A computational notebook on a nanobody against a RelE/ParE family toxin

The target is a RelE/ParE family toxin from a toxin-antitoxin system of unclassified Xenorhabdus, possibly one domain of the full protein: MPSIIWLRSALHDVERIHRFWKQRDTAIASRAVSVIRQGVKLLLKHPQSGRPAEGFESEYCELLIDFGDSGFMILYRYDGKQVSIINVKHQRELGY

The starting binder is a nanobody, with both chains numbered sequentially as shown: QVQLQESGGGLVQAGGSLRLSCAASGRGFSINVAGWFRQAPGTEREFVAAIIWRNGNTYYADSVKGRFTISIDKAKNTVYLQMNSLKPEDTAVYYCAAIVYTKSRGYTLYWGQGTQVTVSS

Computed backbone of the complex, before any changes:
Amino acid sequence: MPSIIWLRSALHDVERIHRFWKQRDTAIASRAVSVIRQGVKLLLKHPQSGRPAEGFESEYCELLIDFGDSGFMILYRYDGKQVSIINVKHQRELGY
Amino acid sequence: QVQLQESGGGLVQAGGSLRLSCAASGRGFSINVAGWFRQAPGTEREFVAAIIWRNGNTYYADSVKGRFTISIDKAKNTVYLQMNSLKPEDTAVYYCAAIVYTKSRGYTLYWGQGTQVTVSS
């Protein structure tokens, strides 16, 4: 089973997403964080389930997490032993 | 898009069995990995089991090993969780999750809406 590391940038991104939804609904904010954090556990079972991230080296991948009318894009790196979660953004945000 | 729909939850006595189903529906999709999570009130959602679609490899949480079995029907795009020797601590909402490929969205993780399992003592 590969290990997982959440980079500080990804933790800050999750906090930012939580704050965004908390302004609308606390329950939605909690669900957003939960689907992200727990969804990554499924990715660990098959780390190659993302697509190569455009503009990055080949070990960098993206996974979309469905969330109602929008989604969360996960930028991660898999080196064969470890999954590193680098950034999390709303699907329509520009860049990382 | 793709939808995941759980079914098969209900009330059962301790020591009993239930079989959960999660059907994926949509157009032009393929499943890469599917699994089950559960959440009891006041707790975080926790991993239960997963299966790799292509090769059939399975993974289980320690708390369910030997009691629960995950399986698939590739023709129906359905994942199952056979739950035997149920205990009151298995009481939770069970969620299906899957990483699915489509041409329009690429690899996307979907969550189902959940099905309640209640195990009475």

Nothing here was measured: the structures are modelled, and each effect on binding is a computed judgement from how a structure prediction model rated the interface.

The first round tested V33S+T108I, one substitution in CDR1 and one in CDR3. The pair ranked about level with the starting design, which stayed the incumbent. In the starting model, the binder's V33 rested on the target's L42 and H46, while its T108 lay against the target's L64 and D66. S33 kept only a faint touch on L42, and I108 kept L64 but not D66. The salt bridge from the binder's R105 to D66 also disappeared. A plausible reading is that the greasier I108 made up for what the small, polar S33 gave away, though the pair was never split.

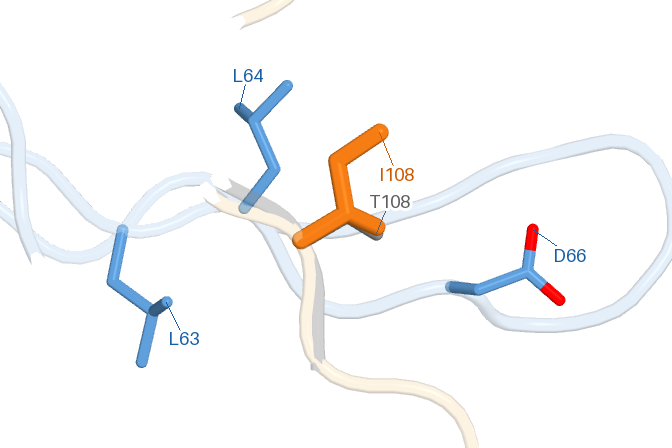
Close-up of T108I, with the old side chain gray, the new one orange, and target residues L63, L64 and D66 blue. Throughout, dashed lines are the polar contacts of just the one model drawn; the description keeps to bonds found in a majority of the models.

The next round took up G35D+T108N, again joining CDR1 to CDR3. Predicted binding was far weaker, and the incumbent stayed. G35 had only grazed the target's L42, whereas T108 sat on L64 and D66. With both changes in place the model no longer settled on a believable arrangement, so there were no new contacts to compare. One likely factor is that D35 put a charge and extra bulk beside a leucine where there had been no side chain at all. N108 may have contributed too.

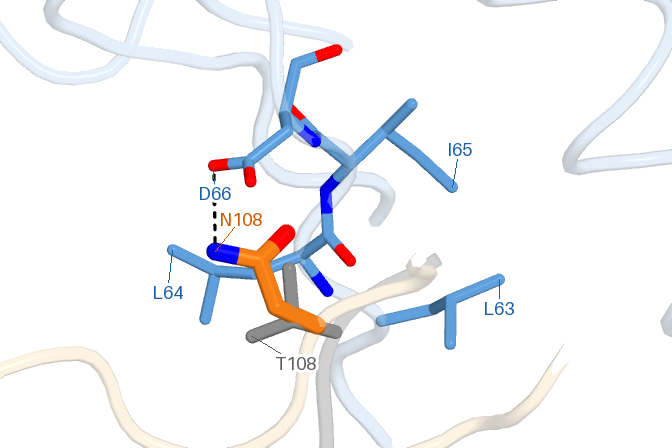
Close-up of T108N, with target residues L63, L64, I65 and D66.

V33Y+R105Q followed, and this pair too was predicted to bind far worse, leaving the incumbent in place. V33 had its small hydrophobic side chain on the target's L42 and H46. R105, in CDR3, packed on L64 and paired its positive charge with the negative D66. No trustworthy pose came back for the double variant. Glutamine carries no charge and so cannot form that salt bridge, while tyrosine is much larger than valine; either could have done the damage, and the round does not say which.

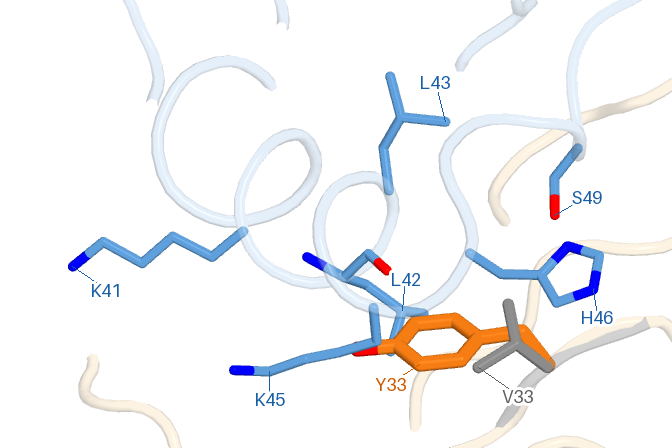
Close-up of V33Y, laid onto the earlier design's pose, with target residues K41, L42, L43, K45, H46 and S49.

In L109M+Y110L, two neighbors in CDR3 changed together. The variant ranked lower than the incumbent, which was kept. L109 had been buried among the target's G39, L42, L63 and I65, with its backbone hydrogen-bonded to the backbones of L64 and D66. M109 held on to those backbone bonds and most of the packing but lost L63. L110 still lay against D66, as Y110 had. Leucine offers an acidic residue only a greasy surface, which may be part of the cost, but the effects of the two changes cannot be separated.

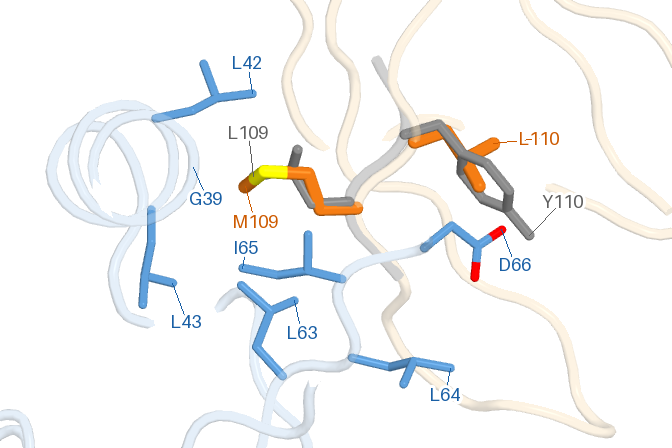
Close-up of L109M and Y110L, with target residues G39, L42, L43, L63, L64, I65 and D66.

The same methionine returned in T108L+L109M, this time beside a different partner. The model saw no real difference from the incumbent, and nothing was carried forward. L108 stayed on the target's L64 and gave up D66. M109 kept G39, I65 and its backbone bonds, but lost both L42 and L63. Elsewhere the binder's R105 let go of L64 and D66, and W111 lost its side-chain hydrogen bond to the backbone of V35. So many lost contacts would suggest a poorer score, and those that remained do not explain why the ranking held.

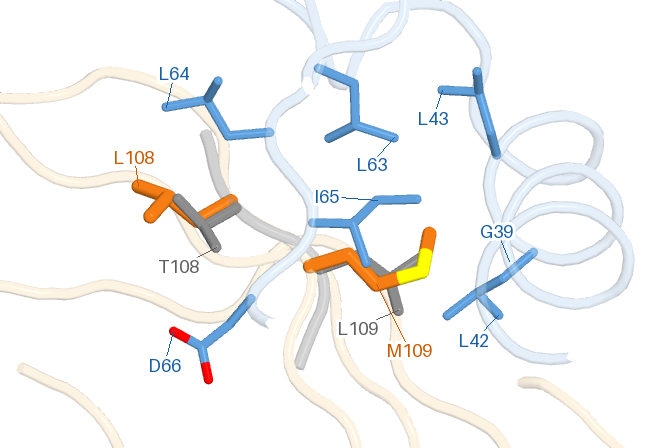
Close-up of L109M and T108L, with target residues G39, L42, L43, L63, L64, I65 and D66.

A34G+T108E came next. The complex was predicted to be strongly destabilized, and the incumbent stood. A34, in CDR1, had made only slight contact with the target's L42, while T108 rested on L64 and D66. The variant gave no dependable pose. Glutamate is negatively charged, as is D66, so repulsion between the two is a reasonable suspect, although A34G changed at the same time.

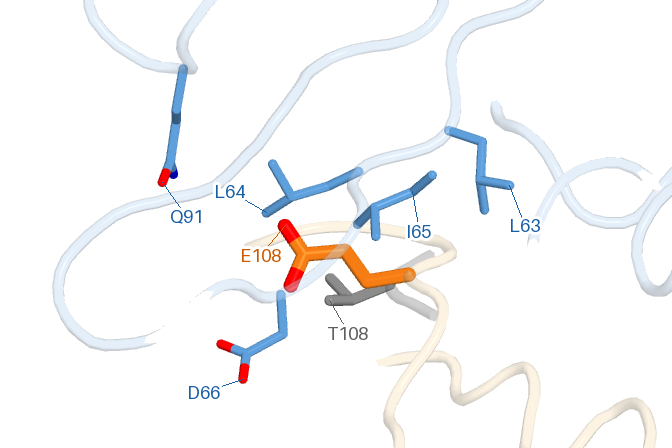
Close-up of T108E, laid onto the earlier design's pose, with target residues L63, L64, I65, D66 and Q91.

Y59W+Y110S altered CDR2 and CDR3 together. This pair was predicted to bind worse than the incumbent and was not kept. W59 stayed on the target's K45 just as Y59 had, one aromatic ring system in place of another. At position 110, the tyrosine's packing on D66 gave way to a hydrogen bond from the much smaller serine. The likelier loss is therefore the tyrosine's broad surface at 110, which a single polar contact may not have repaid.

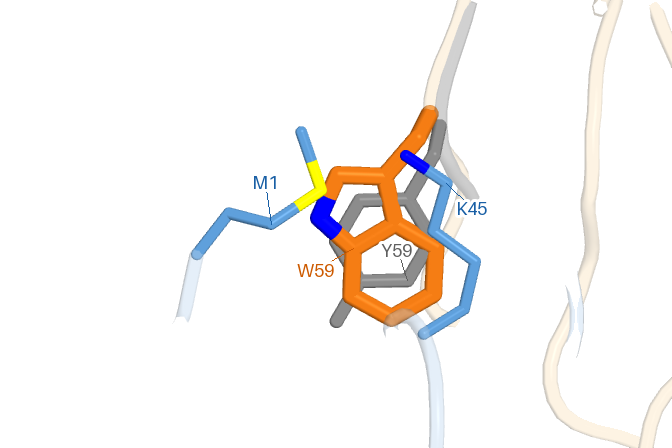
Close-up of Y59W, with target residues M1 and K45.

I99N+L109A changed two hydrophobic residues of CDR3. Predicted binding was far weaker, and the incumbent remained. I99 had been packed among the target's L42, L43, S49 and L63, and L109 among G39, L42, L63 and I65. The model could not place the double variant with any confidence. Asparagine is polar and alanine is small, so both would be expected to fill a leucine-rich surface poorly.

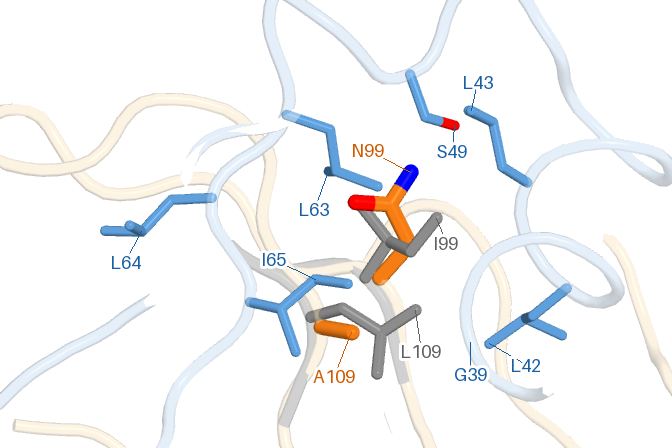
Close-up of L109A and I99N, laid onto the earlier design's pose, with target residues G39, L42, L43, S49, L63, L64 and I65.

T108E+L109V brought glutamate back to position 108 with a new neighbor. It ranked far below the incumbent, which was retained, and again the pose was not reliable. Like charge facing the target's D66 remains a fair explanation for E108. V109 is also shorter than leucine and may have filled the space between the target's L42, L63 and I65 less well, so the blame stays shared.

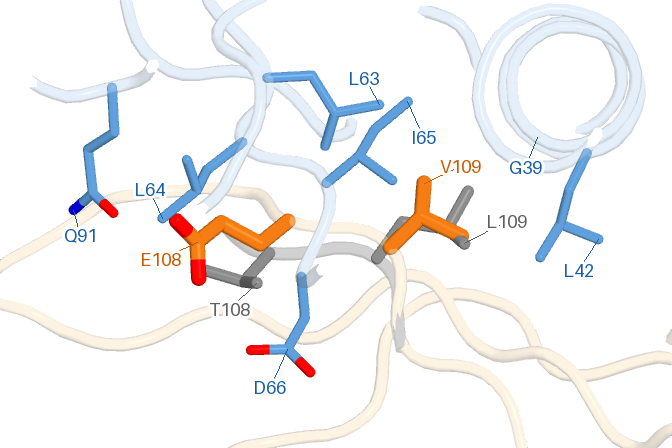
Close-up of L109V and T108E, laid onto the earlier design's pose, with target residues G39, L42, L63, L64, I65, D66 and Q91.

In N32L+Y107H, a CDR1 residue and a CDR3 residue changed. The pair was predicted to bind better, and it became the incumbent. N32 had only brushed the target's H46 and S49, while L32 packed properly on S49. H107 kept every contact of Y107: packing on S49, G50 and R51, and a backbone-to-backbone hydrogen bond with L64. The visible gain was thus at position 32, where a larger nonpolar side chain probably covered more of the target, but a contribution from H107 cannot be excluded.

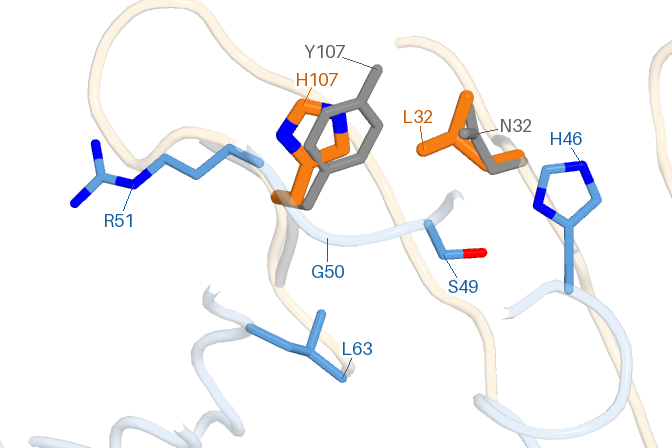
Close-up of Y107H and N32L, with target residues H46, S49, G50, R51 and L63.

V33S+H107Y put the earlier tyrosine back at 107 and serine at 33. Predicted binding was weaker, so the incumbent kept L32 and H107. S33 only skimmed the target's L42 and H46, where V33 had packed on both. Y107 made the same contacts as H107. The thinner hydrophobic cover at 33 is the change the model shows, though the return to tyrosine may also have counted.

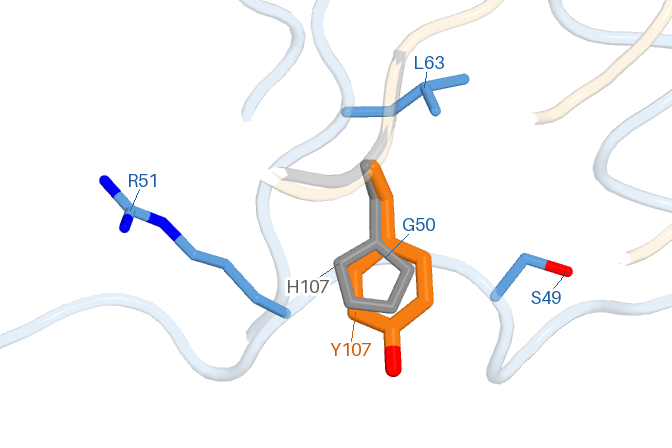
Close-up of H107Y, with target residues S49, G50, R51 and L63.

G35R was tested alone. It was predicted to bind far worse, and the incumbent was unchanged. The glycine had barely met the target's L42, and with arginine there the model lost its confident pose. The aspartate tried earlier at this position carried the opposite charge and also fared badly, which hints that any large or charged side chain is unwelcome here.

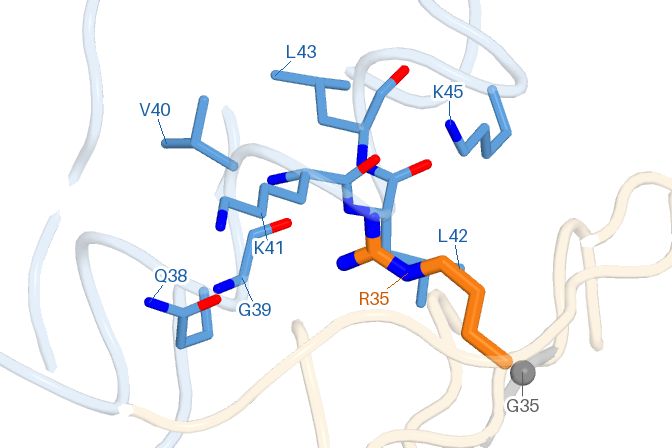
Close-up of G35R, laid onto the earlier design's pose, with target residues Q38, G39, V40, K41, L42, L43 and K45.

I99Q was also a single substitution. The complex was predicted to be greatly destabilized, and isoleucine stayed. This time the pose was clear enough to read. Q99 still packed on the target's L42 and gained a hydrogen bond to S49, but contact with L43 and L63 was gone. H107 of the binder lost R51, while I52 picked up K45. A polar side chain among leucines probably gave up more than its one hydrogen bond returned.

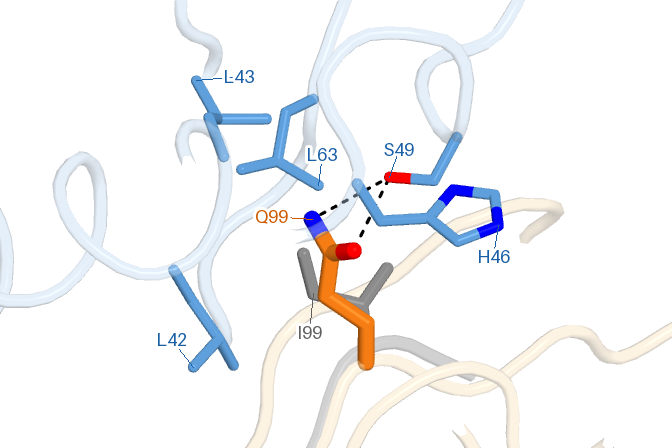
Close-up of I99Q, with target residues L42, L43, H46, S49 and L63.

T108V stood alone as well. It ranked higher than the incumbent and took its place. T108 had touched the target's L64 and D66; V108 kept L64 and dropped D66. The two side chains are close in size, so the gain most likely came from swapping a polar hydroxyl for a nonpolar group against leucine.

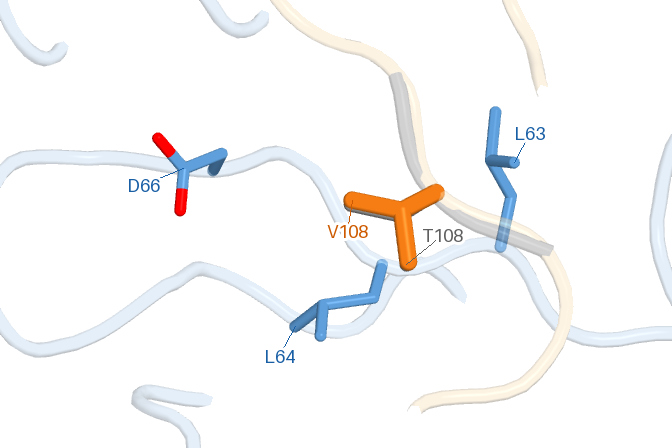
Close-up of T108V, with target residues L63, L64 and D66.

V33I+H107S paired CDR1 with CDR3 once more. Predicted binding was stronger, and both substitutions were carried forward. I33 kept the target's L42 and H46 and added K45, as a slightly larger hydrophobic side chain might. H107 had packed on S49, G50 and R51, with a side-chain hydrogen bond to the backbone of S49. S107 packed only on G50, but its side chain bonded to the backbones of both S49 and R51, and its own backbone kept the bond with L64. The binder's A50 lost its contact with K45. How much each substitution gave is unknown.

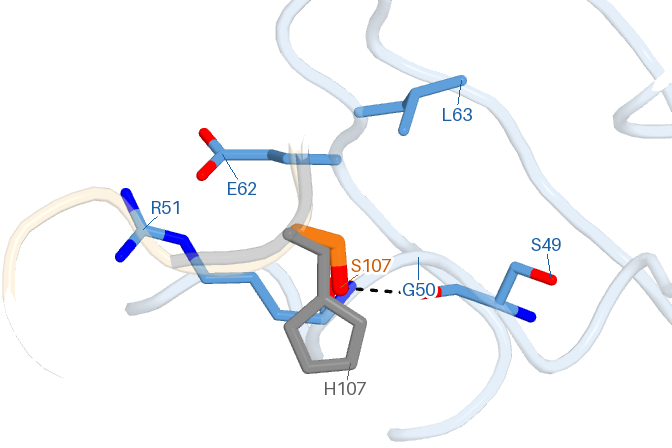
Close-up of H107S, with target residues S49, G50, R51, E62 and L63.

V108M+L109F enlarged two adjacent CDR3 side chains. The result ranked far lower, and the incumbent held. Both new residues kept the contacts of the old ones, M108 on the target's L64 and F109 among G39, L42, L63 and I65. The losses lay nearby: I99 came off L42, and R105 gave up L64 and its salt bridge with D66, gaining a backbone hydrogen bond to R51. The extra bulk may have pushed these neighbors out of place.

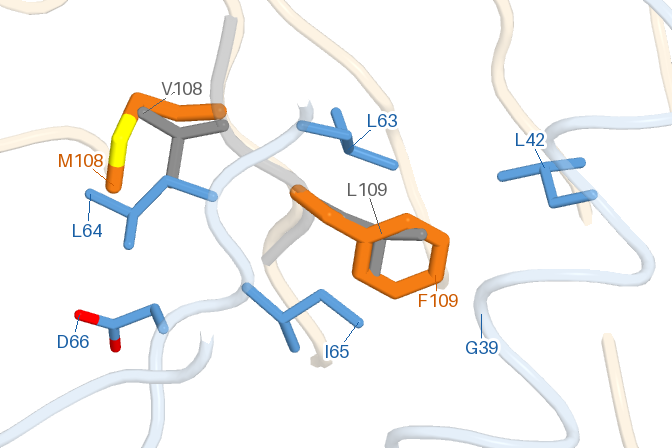
Close-up of L109F and V108M, with target residues G39, L42, L63, L64, I65 and D66.

L32M+Y59W made two conservative exchanges. The outcome was a tie by the model's reckoning, so the incumbent was left alone. M32 packed on the target's S49 as L32 had, and W59 on K45 as Y59 had. Similar hydrophobic character at 32 and an aromatic ring at 59 would account for the even result.

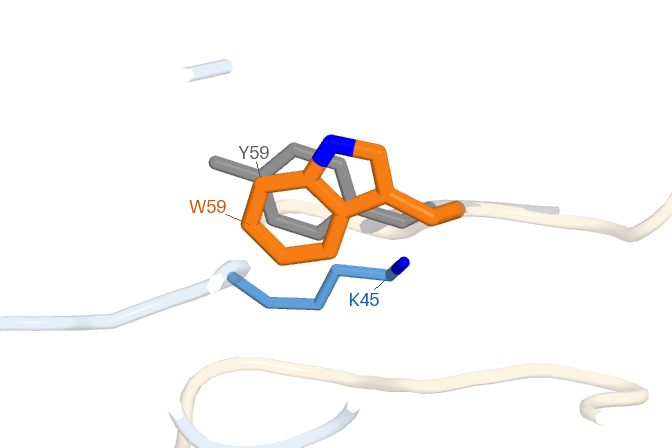
Close-up of Y59W, with target residue K45.

G106D+L109V changed two CDR3 residues. Predicted binding fell sharply, and neither was adopted. G106 had barely touched the target's R51, and L109 held its usual central place among G39, L42, L63 and I65. No confident pose emerged. Valine's smaller side chain probably left that site underfilled, but the aspartate, bulkier than glycine and charged, could equally have been at fault.

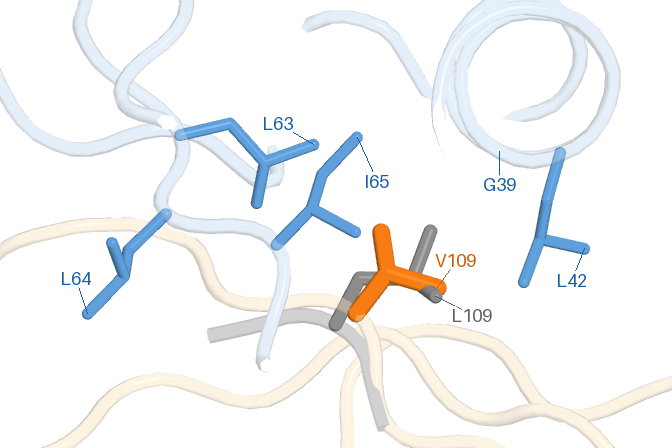
Close-up of L109V, laid onto the earlier design's pose, with target residues G39, L42, L63, L64 and I65.

The overall best was therefore the incumbent formed by V33I+H107S, which differs from the starting design by N32L, V33I, Y107S and T108V and is predicted to bind far better than it: QVQLQESGGGLVQAGGSLRLSCAASGRGFSILIAGWFRQAPGTEREFVAAIIWRNGNTYYADSVKGRFTISIDKAKNTVYLQMNSLKPEDTAVYYCAAIVYTKSRGSVLYWGQGTQVTVSS

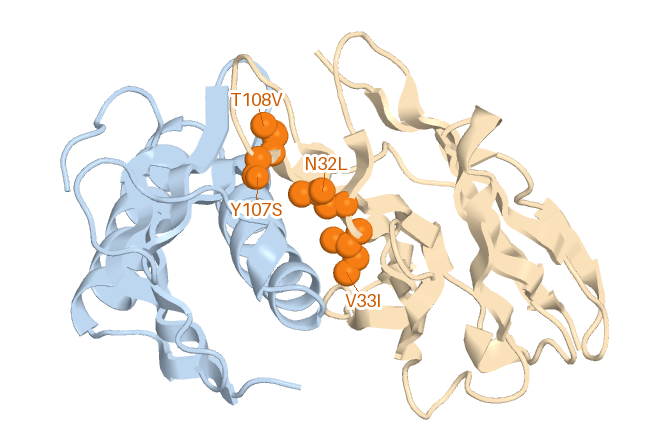
The whole final complex, with the target pale blue, the binder pale orange, and the side chains that differ from the start shown as orange spheres.

Taken together, the predictions favor a binder that covers this toxin's leucine-rich patch with well-fitted hydrophobic side chains. The firmest case is position 99, where isoleucine sat among the target's L42, L43, S49 and L63 and glutamine alone was very costly. Position 109 favored leucine: methionine came out level or worse, while alanine, valine and phenylalanine all appeared in pairs that did far worse. At 108, facing L64, valine was the clear choice; isoleucine and leucine only held even in their pairs, and glutamate, close to D66, is best avoided.

In CDR1, position 32 seems to want a nonpolar side chain on S49, and position 33 a medium-sized hydrophobic one over L42, K45 and H46, with serine a weaker choice and tyrosine a risk. Position 35 should stay glycine. At 107, a small polar serine that hydrogen-bonds to the backbones of S49 and R51 was part of the best design, though its own share is unproven. An aromatic residue at 59 suits K45, and tyrosine at 110 looks worth keeping against D66. R105 offers D66 a matching charge, but that salt bridge also vanished in rounds that scored evenly, so its value remains uncertain.